Biochemist: The target is a PRD domain-containing protein: MRRTVMDDQLALRIQLFREGGQVKPEVADFVAAELAALEAEGHLVTEATAAMLTSHLMMAVGRLLNGEPIEQFLTDDQVAAELADHPEAVVRARAVAARAERELGAALPESEINFLGMHLAVLARHSPPAATS

The starting nanobody, numbered sequentially along its chain, is: QVQLQESGGGLVQAGGSLRLSCAGSGRTFLIIVMAWFRQAPGKEREFVSSITWSDGSTVYRDSVKGRFTIARDNAANAVYLQMNSLKPEDTAVYYCAALLDDRYVAYWGQGTQVTVSS

Predicted structure:
Amino acid sequence: MRRTVMDDQLALRIQLFREGGQVKPEVADFVAAELAALEAEGHLVTEATAAMLTSHLMMAVGRLLNGEPIEQFLTDDQVAAELADHPEAVVRARAVAARAERELGAALPESEINFLGMHLAVLARHSPPAATS
Amino acid sequence: QVQLQESGGGLVQAGGSLRLSCAGSGRTFLIIVMAWFRQAPGKEREFVSSITWSDGSTVYRDSVKGRFTIARDNAANAVYLQMNSLKPEDTAVYYCAALLDDRYVAYWGQGTQVTVSS
Repeated sequence: MRRTVMDDQLALRIQLFREGGQVKPEVADFVAAELAALEAEGHLVTEATAAMLTSHLMMAVGRLLNGEPIEQFLTDDQVAAELADHPEAVVRARAVAARAERELGAALPESEINFLGMHLAVLARHSPPAATS
Repeated sequence: QVQLQESGGGLVQAGGSLRLSCAGSGRTFLIIVMAWFRQAPGKEREFVSSITWSDGSTVYRDSVKGRFTIARDNAANAVYLQMNSLKPEDTAVYYCAALLDDRYVAYWGQGTQVTVSS
């Protein structure tokens, strides 16, 4: 049985979001489970590789559940560039979004699914295979 | 919790320069992006500049490119906005912002007034 232990610094990030009131406990638990699933699929999931993905997913889901606007102030050019070479990232993002809807009632809009896909593509790019085993 | 403290605002003549500072305190480990926004009377708050904490990469609103420079001091948990060649249209309340991701402002400062006279 493979045992997955979350990176200490990434776990601290999630804990601080919870303690600071940025997200409800169920959102933090959901995000931790999604990160564990990504690691089980072979991704390198650490503070260095996944801090942005972790924080964004918590902010987007948390704001949606609180009825807060999901608004953007930066251009989406970066999103298009990252997604062009990673069609599987959008598929993964839709799966995460479907789980968020089922488990939390959080129906992420298409623009956030694509933005999540960008972050998943970045994670995949920064997850080199193990040099051994 | 993150607290943001702006300083450096004031009255300056057109063509002059001003340096804004923003110091962060509290749970600053979570900050991924620091940014400056501004709001002129009767207008919506607008993005001015941002800097990504980890690698120092910057973004600027087109109207300030070449005149404004954002810089960071990681040791002081601080960011600065050097504003040169100031114009009356730069008159606004300037707000420091901390983002915990790359998209949503999580914490705002109280704002500092910049007034550029002709």

Structural biologist: Every structure and binding outcome here is computed, not measured.

Biochemist: Is a nanobody with tyrosine in place of Phe29, valine in place of Ile32, lysine in place of Leu100 and glycine in place of Asp102 an upgrade?

Structural biologist: On the target, Phe29 touches Leu12, Arg13 and Leu16; Ile32 meets Arg13 and Met52; Leu100 meets Phe17, Gln22 and Ser55; and Asp102 hydrogen-bonds to His119. The prediction is a sideways move, so the start remains our baseline. Contacts around target Arg13 thin out, perhaps offset by a new salt bridge from binder Asp101 to target Arg63.

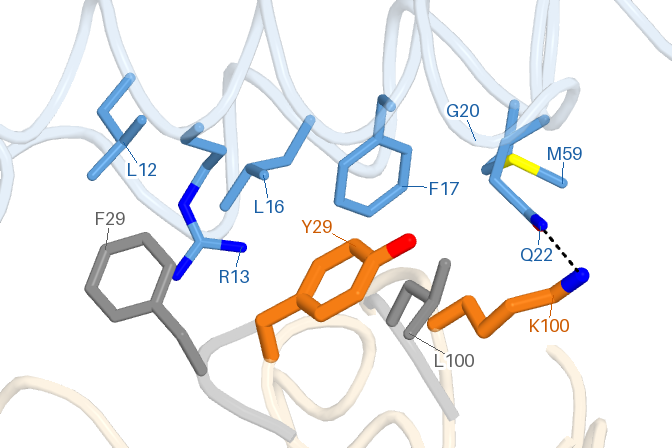
Lysine at 100 and tyrosine at 29, with old side chains gray, new ones orange, and target residues including Leu16, Gln22 and Met59 blue. Only one of the repeated predictions is pictured each time, with dashes for its possible hydrogen bonds; the text counts only contacts that most of the models share.

Biochemist: Would leucine in place of Asp102 leave binding unaffected?

Structural biologist: Besides bonding to His119, that aspartate lies against target Met52 and Phe115. Predicted binding drops sharply, and no reliable pose emerges. Leucine cannot make that hydrogen bond and, unlike glycine, may crowd the site.

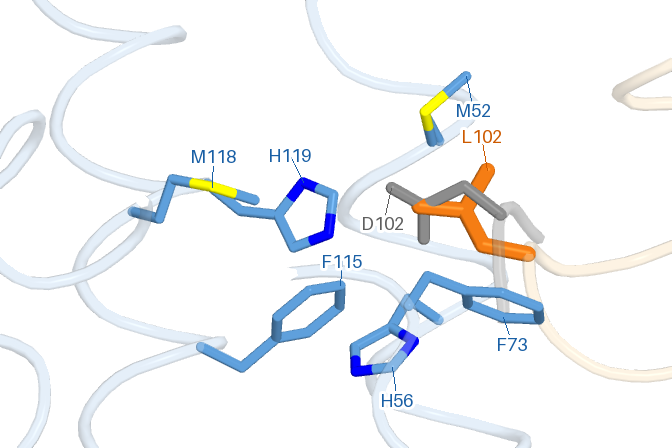
Leucine at 102, with target Met52, Phe115 and His119.

Biochemist: Can I order leucine in place of Ile32, isoleucine in place of Asp102 and arginine in place of Tyr104 without losing binding?

Structural biologist: The first two touch target Met52, while Tyr104 spans target His56, Met59, Arg63 and Ile70 and hydrogen-bonds to Glu112. No, expect a large loss. Without a dependable structure, I can't apportion blame.

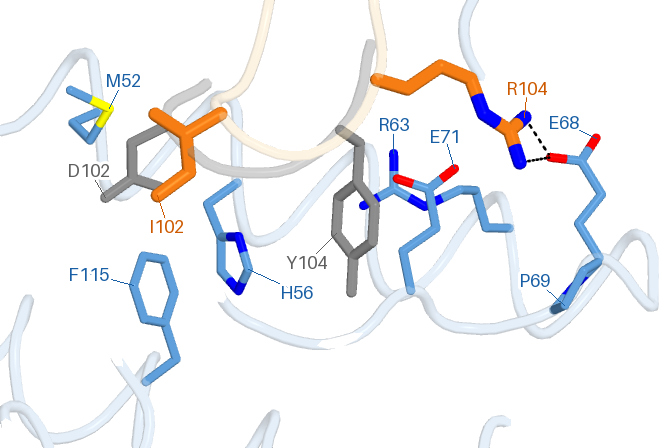
Arginine at 104 and isoleucine at 102, with target Met52, Arg63 and Phe115.

Biochemist: What happens with phenylalanine in place of Leu100?

Structural biologist: The leucine rests against target Phe17 and Gln22. Predicted binding increases, and this becomes the baseline. Phenylalanine keeps both contacts and adds target Met59, although binder Tyr107 loses its hydrogen bond to Gln22. The larger ring probably fills this mostly hydrophobic patch better.

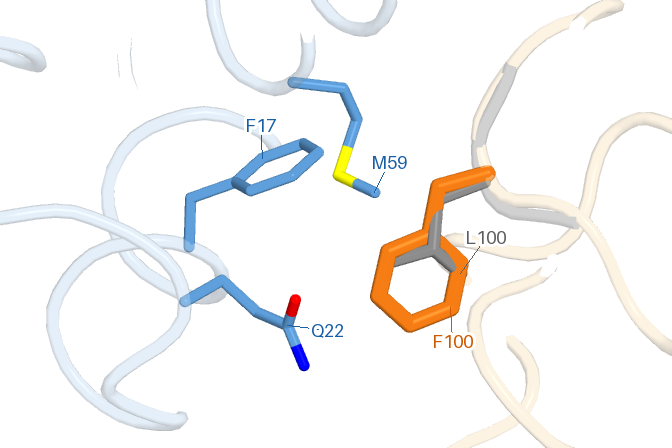
Phenylalanine at 100, with target Phe17, Gln22 and Met59.

Biochemist: Does leucine in place of Val33, with asparagine in place of Arg103 and phenylalanine in place of Tyr104, beat that baseline?

Structural biologist: Val33 grazes target Met52. Arg103 forms a salt bridge with target Glu112, to which Tyr104 hydrogen-bonds. No, it's a steep predicted downgrade, with no trustworthy pose. Removing both partners of Glu112 may contribute.

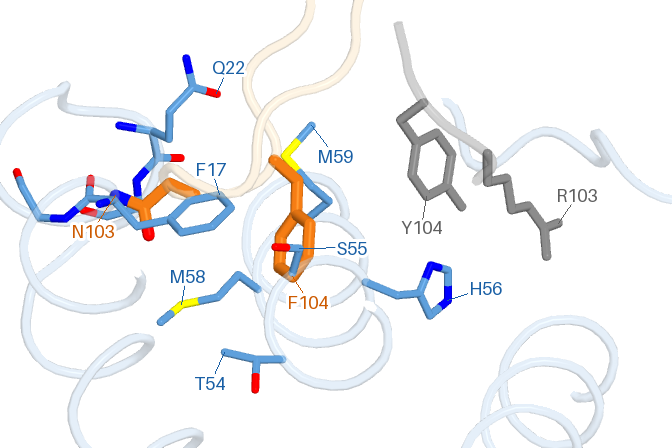
Phenylalanine at 104 and asparagine at 103, overlaid on the earlier design's pose, with target Phe17, His56 and Met59.

Biochemist: Is binding unchanged with glutamine in place of Ser50, leucine in place of Phe100, tyrosine in place of Asp102 and arginine in place of Tyr104?

Structural biologist: Ser50 has no lasting contact; the others engage target Phe17, His119 and Glu112, respectively. No, modelled binding drops. Arg104 pairs with target Glu68, but hydrogen bonds to target Ser55, His56, Glu112 and His119 disappear, which plausibly outweighs that gain.

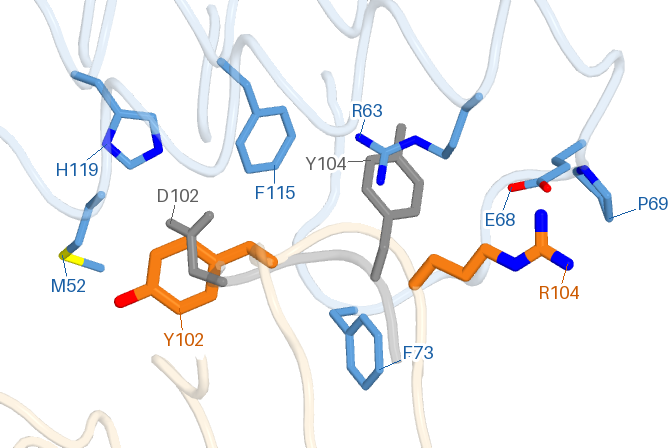
Arginine at 104 and tyrosine at 102, with target Met52, Glu68 and His119.

Biochemist: Could I safely order glutamine in place of Ile32, plus leucine in place of each of Asp55, Phe100 and Asp102?

Structural biologist: Asp55 has no regular partner, Ile32 and Asp102 touch target Met52, and Phe100 covers target Phe17. No, binding is expected to fall heavily. The pose is uncertain, but the mutant includes Leu102, already costly alone.

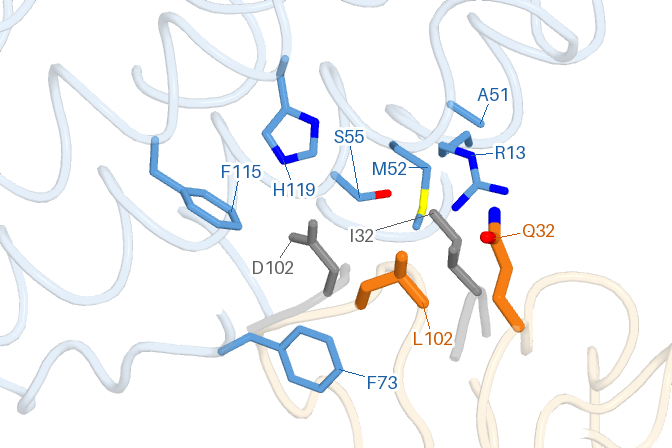
Leucine at 102 and glutamine at 32, with target Arg13, Met52 and His119.

Biochemist: Suppose I introduce tyrosine in place of Asp55 and serine in place of both Leu99 and Tyr104?

Structural biologist: Of those, only Tyr104 steadily engages the target, around Met59, Arg63 and Glu112. Computed binding increases, and all three swaps carry forward. Tyr55 reaches target Val122 and the backbone of Thr49, Ser99 brushes target Phe73, and Ser104 hydrogen-bonds to target Arg63, which also gains a salt bridge with binder Asp101. No swap earns sole credit, but the ring at 104 is dispensable in this combination.

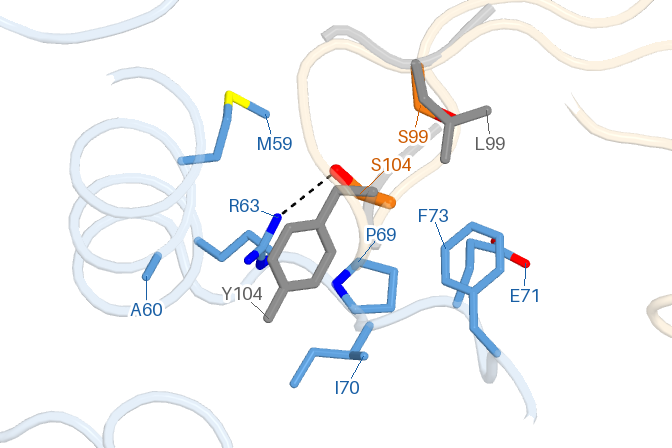
Serines at 104 and 99, with target Arg63, Ile70 and Phe73.

Biochemist: Is it an upgrade to put methionine in place of Ile32, aspartate in place of Tyr55, leucine in place of Asp102 and arginine in place of Ser104?

Structural biologist: Ile32 touches target Ala51 and Met52; the others hydrogen-bond to target Thr49, His119 and Arg63. No, it's a predicted downgrade. Met32 adds target Arg13 and Arg104 pairs with target Glu68, but losing those three hydrogen bonds may matter more.

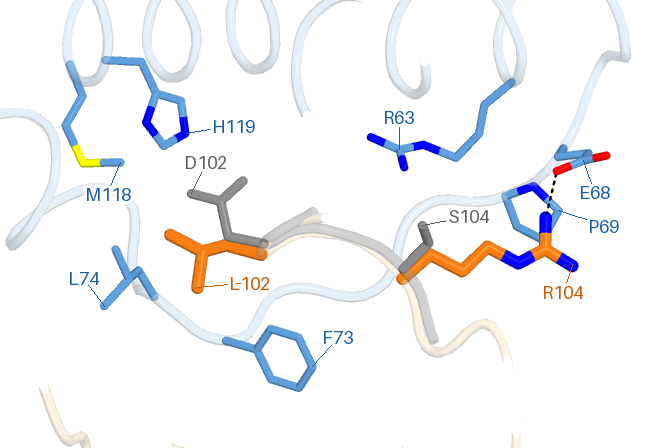
Leucine at 102 and arginine at 104, with target Arg63, Glu68 and Phe73.

Biochemist: Would aspartate in place of Ser104 leave binding as it is?

Structural biologist: The serine hydrogen-bonds to target Arg63. No, predicted binding plunges. Rather than pairing with that arginine, aspartate contacts target Ile70 and the Glu71 backbone. Binder Arg103 loses both of those contacts and its bond to target Ser111, so the new charge may be disturbing its neighbor.

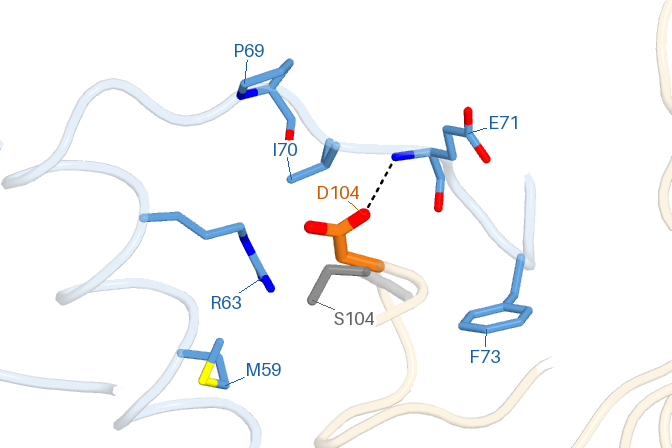
Aspartate at 104, with target Arg63, Ile70 and Glu71.

Biochemist: Can I order valine in place of Ile32 without sacrificing binding?

Structural biologist: The isoleucine sits against target Ala51 and Met52. Yes, modelled binding holds steady, and the baseline stays. Valine keeps both and adds target Ser55, suggesting the extra carbon contributes little.

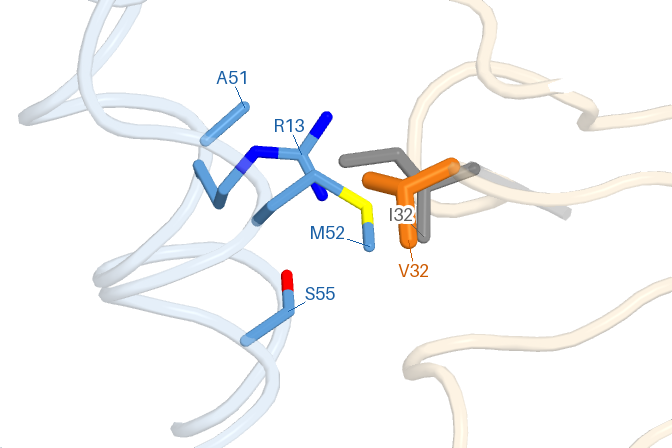
Valine at 32, with target Ala51, Met52 and Ser55.

Biochemist: What follows from tyrosine in place of Ser54, leucine in place of Ser99, glycine in place of Asp102 and phenylalanine in place of Arg103?

Structural biologist: The serines skim target Ala48 and Phe73, Asp102 bonds to target His119, and Arg103 engages target Glu71, Ser111 and Glu112. Predicted binding decreases greatly, leaving no credible pose. Losing the arginine's charge is one possible cause.

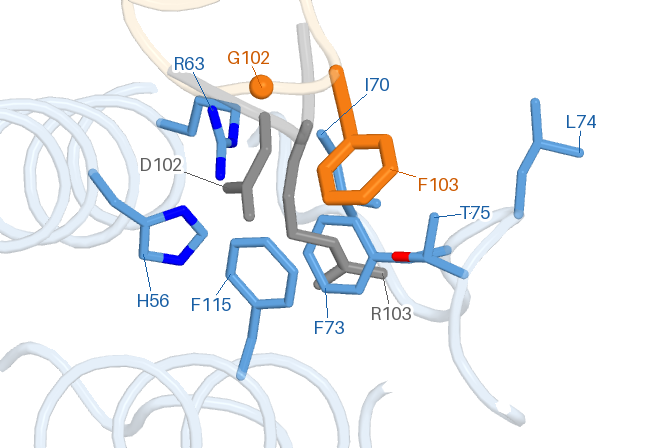
Phenylalanine at 103 and glycine at 102, with target His56, Ile70 and Phe115.

Biochemist: Does the baseline improve with valine in place of Ile32, tyrosine in place of both Thr52 and Ser54, and arginine in place of Ser57?

Structural biologist: Ile32 and Thr52 touch target Met52, Ser54 just reaches target Ala48, and Ser57 lacks a steady partner. Yes, it's a predicted upgrade, and the new baseline. Val32 and Tyr52 stay on Met52. Tyr54 hydrogen-bonds to target Glu47 and covers Ala48, Ala51 and Met52. Arg57 meets target Leu74 and forms a salt bridge with Glu82, while binder Tyr55 shifts its hydrogen bond to target His119. The broader CDR2 footprint probably explains the gain.

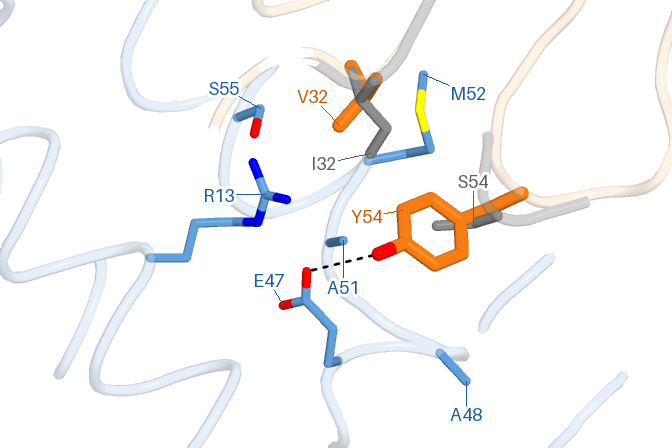
Tyrosine at 54 and valine at 32, with target Glu47, Ala48 and Met52.

Biochemist: Is binding unaffected by leucine in place of Trp53?

Structural biologist: The tryptophan makes no consistent target contact. Yes, predicted binding is essentially the same, so the baseline keeps Trp53. Leucine makes none either, which is probably why it matters so little.

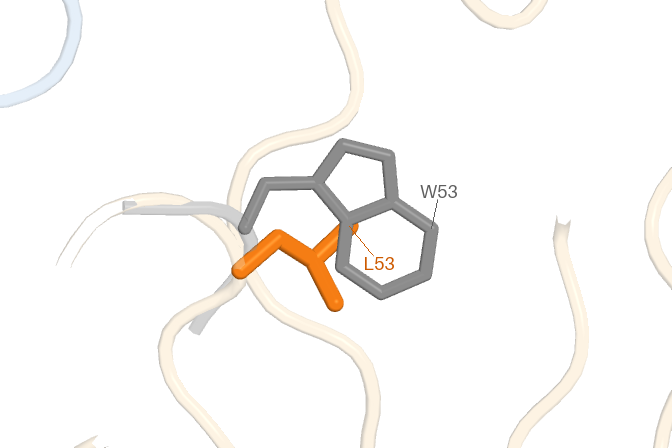
Leucine at 53, with no target residue near enough to draw.

Biochemist: Can I order threonine in place of Tyr52, serine in place of Tyr54 and leucine in place of Phe100 without worry?

Structural biologist: The tyrosines cover the target around Glu47 and Met52, and Phe100 touches target Phe17, Gln22 and Met59. No, expected binding falls steeply. Thr52 and Leu100 keep their partners, but Ser54 loses Glu47 and binder Tyr55 loses target His119. The smaller side chains presumably fit less snugly, though their separate effects are unclear.

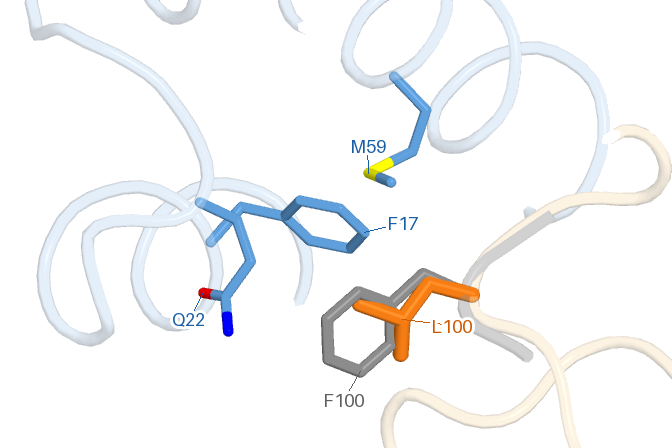
Leucine at 100, with target Phe17, Gln22 and Met59.

Biochemist: Which design comes out best overall?

Structural biologist: The one carrying Val32, Tyr52, Tyr54, Tyr55, Arg57, Ser99, Phe100 and Ser104, with a confidently modelled interface and far better predicted binding than the start: QVQLQESGGGLVQAGGSLRLSCAGSGRTFLIVVMAWFRQAPGKEREFVSSIYWYYGRTVYRDSVKGRFTIARDNAANAVYLQMNSLKPEDTAVYYCAASFDDRSVAYWGQGTQVTVSS

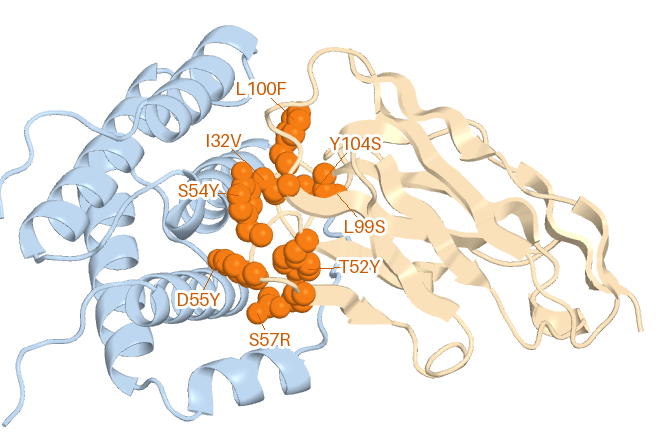
The final complex, with the target pale blue, the binder pale orange and side chains that differ from the start as orange spheres.

Biochemist: So what does this target want from a binder?

Structural biologist: In CDR3, the predictions favor an aromatic ring at 100 against target Phe17 and Met59, aspartates at 101 and 102 for target Arg63 and His119, arginine at 103 for target Glu112, and a neutral hydroxyl-bearing residue at 104. In CDR2, they favor, as a group, tyrosines at 52, 54 and 55 around target Met52 and arginine at 57 facing target Glu82. Hydrophobic binder residues complete the interface: Phe29 and Leu30 on the target helix around Leu16, and framework Phe37 and Phe47 on target Phe73.

Valine at 32 and leucine at 53 are tolerated. Avoid leucine at 102 and aspartate at 104, each strongly disfavored alone. Replacing Arg103 or putting arginine at 104 also looks risky, though that evidence comes only from combined swaps.